# Mutating a minibinder against a TlpA family reductase

The target is a TlpA family protein disulfide reductase from Nitrospira sp.

Target sequence: MMWLCMSLLLWGTSLLLPQSVAAGIHDLYAQAGVKEMAEPLAAPEFALTTIEGRMIDSSHLRGNVVLVNFWATWCGPCKEEMPALKRLKESFAGSSFELLAVTTDQQVEAIRTFVRALGLEFPVLLDNTKDVSAAFGVRGLPTTVLIDRQGHLVGRAVGPRAWDSAESVALVRQILEGMK

Starting binder: QDEDYADEEAKAAQYEKFLAIFEEAEANGMSMEEYLEKKYGISLEDFFSFLQEGDKSLEELKDYKKEKQQ

Folding the sequences together gives this model.
Amino acid sequence: MMWLCMSLLLWGTSLLLPQSVAAGIHDLYAQAGVKEMAEPLAAPEFALTTIEGRMIDSSHLRGNVVLVNFWATWCGPCKEEMPALKRLKESFAGSSFELLAVTTDQQVEAIRTFVRALGLEFPVLLDNTKDVSAAFGVRGLPTTVLIDRQGHLVGRAVGPRAWDSAESVALVRQILEGMK
Amino acid sequence: QDEDYADEEAKAAQYEKFLAIFEEAEANGMSMEEYLEKKYGISLEDFFSFLQEGDKSLEELKDYKKEKQQ
């Protein structure tokens, strides 16, 4: 009749979690069709005005994963993917995820009509000088970039994607949950 | 595909078809997505794909779902 030595050793294993998370993310980029940046560099900073006249400064977005979609109203594939972008944003409602649609398009009333017709609820930003598009190296539309919580450019996709796919959602979720 | 080389006539024709559907949806008190689904059985994505095929009239929209599935 002796109560001895049921020791539960519950420590030492949690120190490996960051390593396991990092190993899995490369497949998520490939599955989503997003080019993973080999070395994450600081994303270009920007301050642009929405079509409603509100200023958005990228420095105030730190702590969020930011998806920046470069588009135009005349770009057929851009418009075709917008409903999926809307659903992706809805999937992360209440999360630290921001979606910004940036355009060099000068047809502001066409932009407003398109935004209203699709019920887009993420900011649409005017890059009138094209300086922000150029800073991100945008050469064709649509172009989409992913910026991590620390403001590093981590992913790029040229051409449309099924942004509401399980693969795209999994990628965004992993970047949101990633260490550091 | 450089934005400076887009066909202005094709853009105008696409925008006119887009507007016609959007105005019909508003006249029926619906979002564009709801209206397209209810009246034509198509998604917004299918509608924008349809618009890129600029040789089709809006009358052909109700048959477009069938063409996509084949």

All structures and binding outcomes here are computed predictions, not measurements.

1. What do Q1M, A6Q, F48W and Q52F do to the binder? Q1 and A6 have no steady target contacts. In helix 3, F48 lies against target K79, E80, F114 and L118, while Q52 touches G76 and hydrogen-bonds to E80. Predicted binding is greatly reduced, with no reliable placement on the target. Crowding or the lost hydrogen bond could be responsible. The starting sequence remains the working design, our baseline until something scores above it.

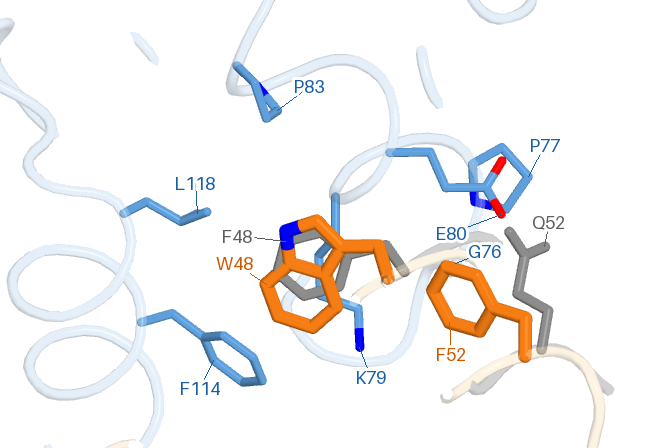
F48W and Q52F near target K79, E80 and F114, with old side chains gray, new ones orange and target residues blue. In every panel, a dashed line is a polar contact in that particular model; a bond that most other predictions lack is treated as absent in the text.

2. How about D2T, F22W, F48A and Q52E? Binder D2 makes no lasting contact, but F22, in helix 1, rests on target T113, R116 and A117, and F48 and Q52 both meet E80. This design scores far below the working design and cannot be placed confidently. Alanine removes most of a hydrophobic side chain, and E52 may repel target E80.

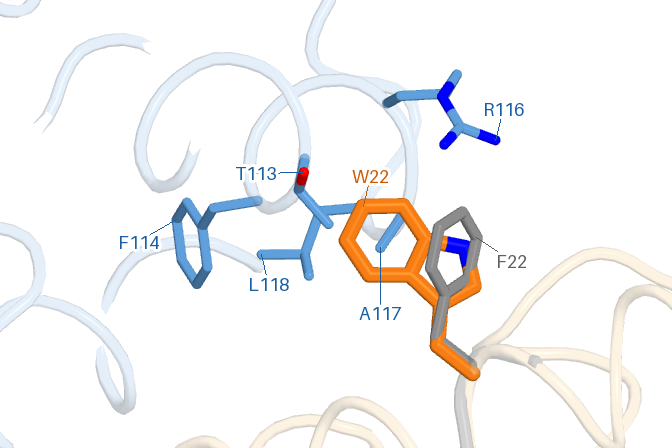
F22W overlaid on the earlier pose, near target T113, R116 and A117.

3. What happens with L44I and E45D? Binder L44 touches target P83 and L118, while E45 touches P83 and forms a salt bridge with R87. The pair is predicted to bind much more weakly. The pose is uncertain, so contacts cannot explain why such conservative changes cost so much.

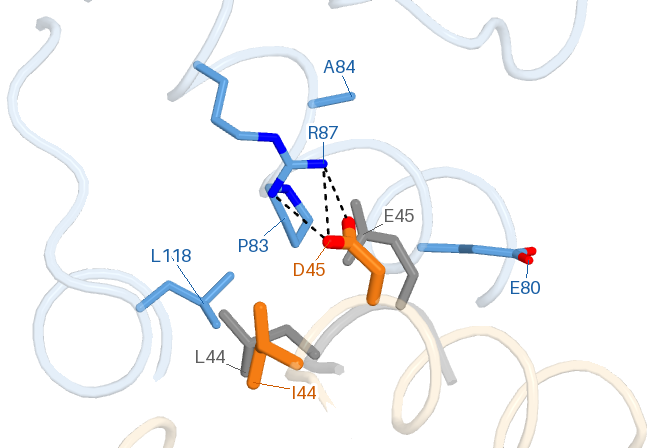
L44I and E45D near target P83, R87 and L118.

4. Where do E3V, K11I, F18K and F48R lead? Binder E3 and K11 contact target W74, F18 meets F114 and A117, and F48 also reaches F114. The result is a far poorer predicted binder with no dependable pose. Putting charges in place of both phenylalanines probably suits this hydrophobic patch badly.

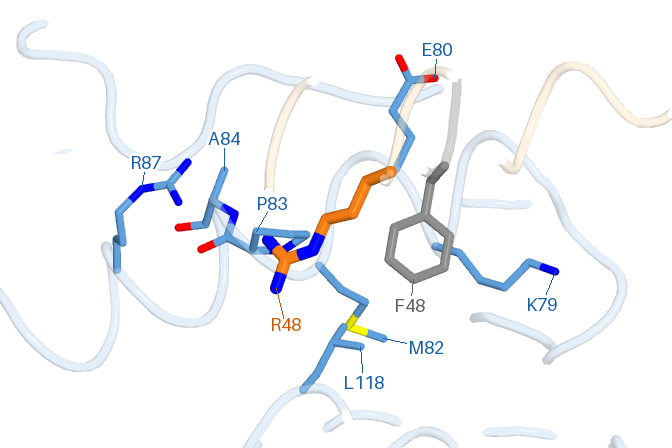
F48R overlaid on the earlier pose, near target K79, E80 and P83.

5. What if L44I is paired with F48L? The original binder residues both touch target L118, with F48 also spanning K79, E80 and F114. Predicted binding is essentially unchanged, and the working design stays. I44 keeps P83 and L118, while L48 settles against E80 and P83. An aromatic ring at 48 appears dispensable, at least alongside I44.

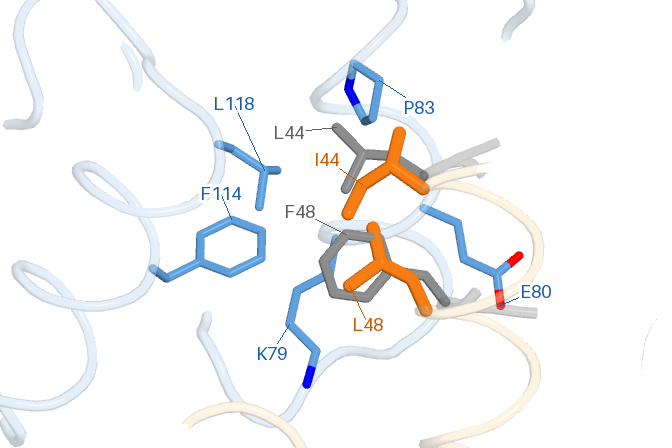
L44I and F48L near target E80, P83 and L118.

6. How does the binder fare with E3L, Y15D, E45R and Q52F? Its E3 touches target W74, Y15 touches A110, E45 pairs with R87, and Q52 hydrogen-bonds to E80. The set is expected to hurt badly, and no clear pose emerges. Among several possible causes, R45 turns an attraction to target R87 into a likely repulsion.

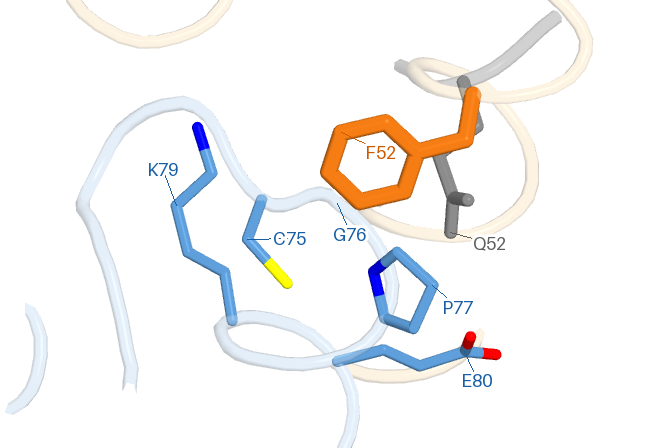
Q52F near target G76, P77 and E80.

7. What is the effect of F48E and L58R? Binder L58, in helix 4, has no steady target contact, whereas F48 sits by target E80, F114 and L118. Predicted binding drops sharply and the placement is unreliable. A carboxylate plausibly fits poorly between an acid and hydrophobic side chains, though R58 could also disturb the binder's fold.

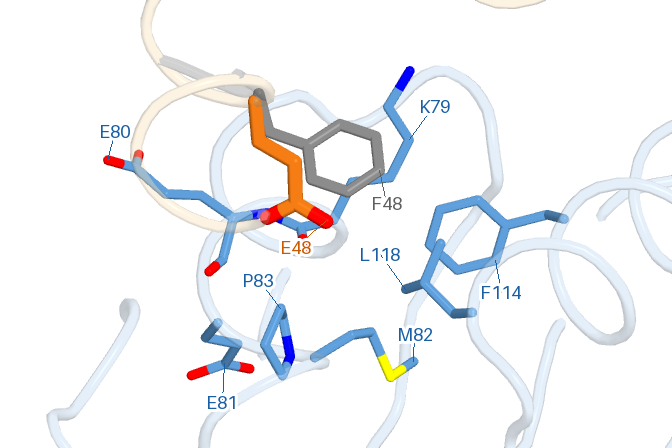
F48E overlaid on the earlier pose, near target K79, E80 and F114.

8. What about E33Q with L44K? Binder E33 only grazes target R87, while L44 contacts P83 and L118. This design scores far below the working design, without a trustworthy pose. Lysine may be unwelcome both against those nonpolar residues and near the target's positive K86 and R87.

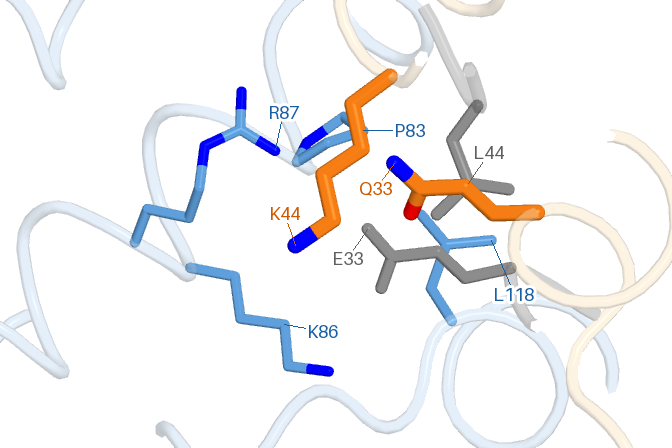
E33Q and L44K overlaid on the earlier pose, near target P83, K86, R87 and L118.

9. What do L19Q and L44V change? Binder L19 brushes target T113, and L44 leans on P83 and L118. The design is predicted to bind more weakly, and its position is uncertain. Valine may be too short where leucine and isoleucine reach, or glutamine at 19 may loosen the binder's own packing.

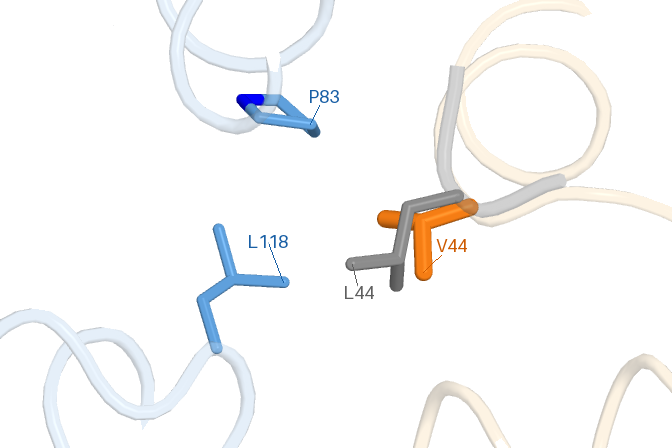
L44V near target P83 and L118.

10. How do K11Q and Y15W play out? In the binder's first helix, K11 touches target W74 and Y15 touches A110. Predicted binding is improved, and this becomes the working design. Q11 stays on W74, while W15 covers A110, T113 and F114. Binder F18 gains contact with target L118 as L44 loses it. The larger ring probably buries more surface, although Q11 may share the credit.

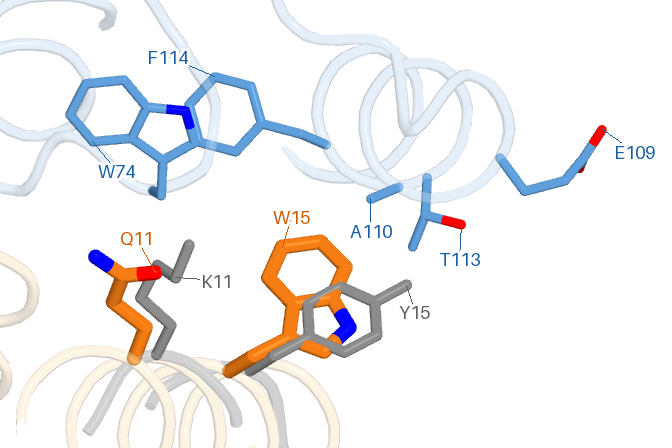
K11Q and Y15W near target W74, A110, T113 and F114.

11. What follows from W15L and E45D? Binder W15 spans target A110, T113 and F114, and E45 contacts P83 and R87. The pair is expected to hurt considerably, leaving the pose unresolved. Leucine likely covers less of the helix than tryptophan, but the shorter acid may also matter.

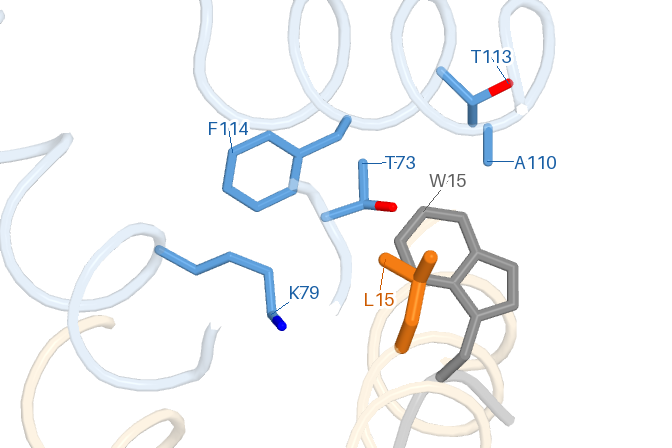
W15L near target A110, T113 and F114.

12. What comes of F22Y and F48W? Binder F22 lies along target T113, R116 and A117, and F48 sits between E80 and F114. This is a much poorer predicted binder, with no convincing placement. Both mutations add bulk and a polar group, which these sites may not accommodate.

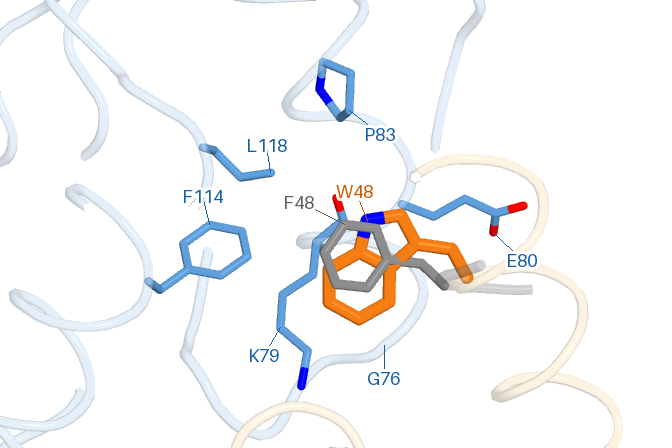
F48W near target K79, E80, F114 and L118.

13. How about Q11R, L19T, F22M and E45F together? Binder Q11 meets target W74, L19 skims T113, F22 covers T113, R116 and A117, and E45 pairs with R87. Predicted binding is severely reduced, and the pose is in doubt. Losing the ring at 22 and the charge at 45 are both plausible causes.

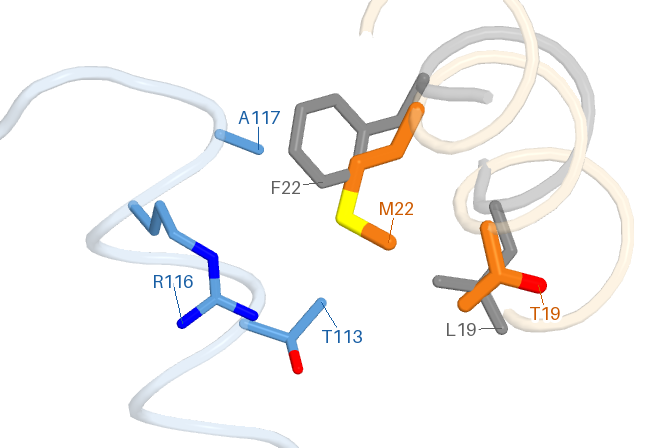
L19T and F22M near target T113, R116 and A117.

14. What happens when A20K, L44I, E45D and F48L are combined? Binder A20 has no steady contact, L44 touches target P83, E45 pairs with R87, and F48 reaches from K79 to L118. The combination is predicted to bind more tightly and becomes the working design. I44 regains L118, D45 keeps P83 and the R87 salt bridge, L48 meets E80 and P83, and K20 stays off the target. Binder Q52 still touches E80 but loses that hydrogen bond and a contact with P77. Since L44I and E45D fared badly in design 3, their effect seems to depend on context, perhaps on the smaller L48 letting helix 3 settle differently.

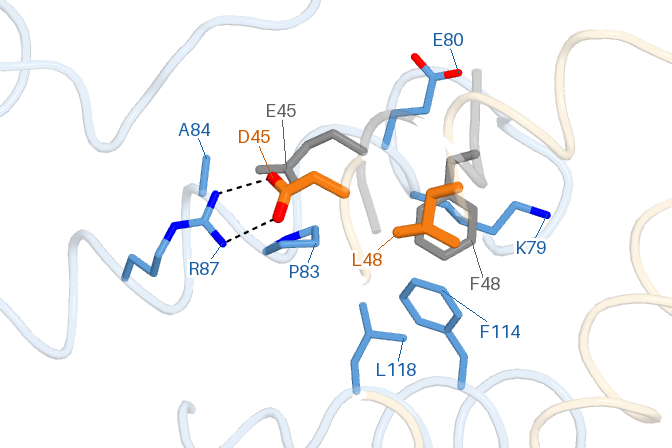
E45D and F48L near target E80, P83 and R87.

15. What do F22Q and D45M do? Binder F22 rests on target T113, R116 and A117, while D45 pairs with R87. The design scores far below the working design and has no well-defined pose. It gives up an aromatic contact and a salt bridge, and either loss could explain the drop.

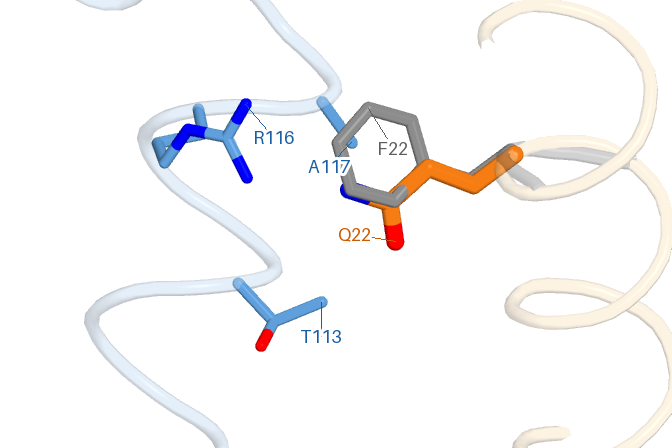
F22Q overlaid on the earlier pose, near target T113, R116 and A117.

16. And D45W with S49K? Binder D45 contacts target P83 and R87, and S49 lightly touches E80. Predicted binding falls steeply, with no secure placement. Lysine might in principle pair with E80, but tryptophan cannot replace the salt bridge and may crowd P83.

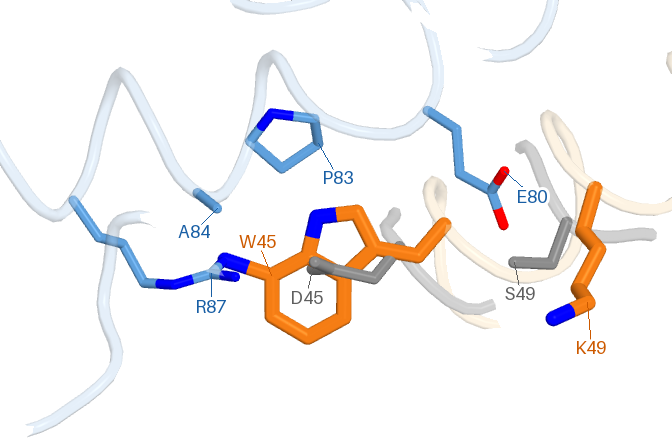
D45W and S49K near target E80, P83 and R87.

17. Where do E26Q and Q52P take the binder? Its E26 forms a salt bridge with target R116, and Q52 touches G76 and E80. These mutations are expected to hurt a great deal, and the pose is unreliable. Glutamine removes the charge, while proline probably distorts helix 3.

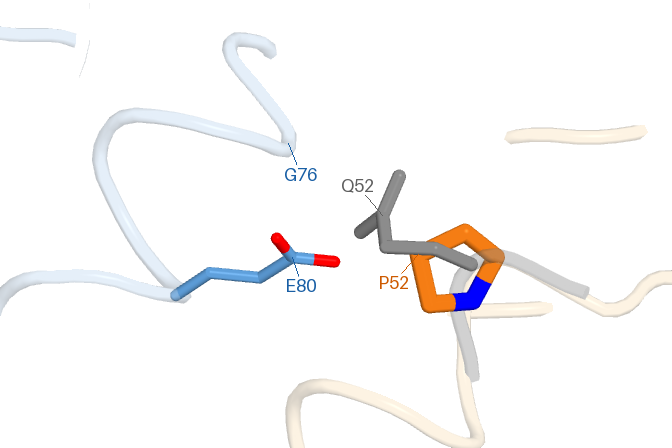
Q52P overlaid on the earlier pose, near target G76 and E80.

18. What is the result of F18L and E26K? Binder F18 nestles against target F114, A117 and L118, and E26 pairs with R116. This design is predicted to bind far more weakly and cannot be positioned with confidence. Leucine may underfill the hydrophobic patch, and lysine likely repels R116.

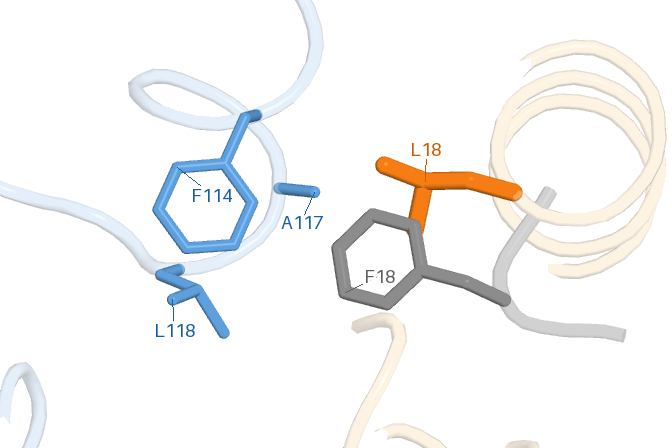
F18L near target F114, A117 and L118.

Design 14 is the best overall, carrying K11Q, Y15W, A20K, L44I, E45D and F48L. It is a far better predicted binder than the start, with a confidently modelled interface.

Final binder: QDEDYADEEAQAAQWEKFLKIFEEAEANGMSMEEYLEKKYGISIDDFLSFLQEGDKSLEELKDYKKEKQQ

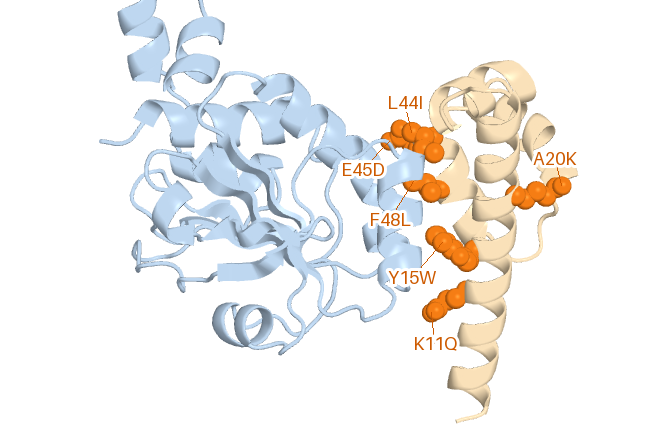
The final complex, with the target pale blue, the binder pale orange and side chains that differ from the start as orange spheres.

So what does this target want? The predictions favor aromatic side chains along its helix from A110 to L118: tryptophan at binder position 15 and phenylalanines at 18 and 22, with M32 also touching target A117. Around target P83, they favor medium-sized hydrophobic residues, I44 and L48. Acids at binder positions 26 and 45 pair with target R116 and R87, though aspartate at 45 is favored only in a design that also has I44 and L48. Glutamines complete the interface, with binder Q11 touching target W74 and hydrogen-bonding to its backbone, and Q52 against G76 and E80.

The predictions disfavor designs that put charge at binder positions 18, 44 or 48, use alanine or tryptophan at 48, shrink 15 or 18, replace F22 or Q52, or remove either acid. Every mutation came with others, so these preferences are inferred from combinations.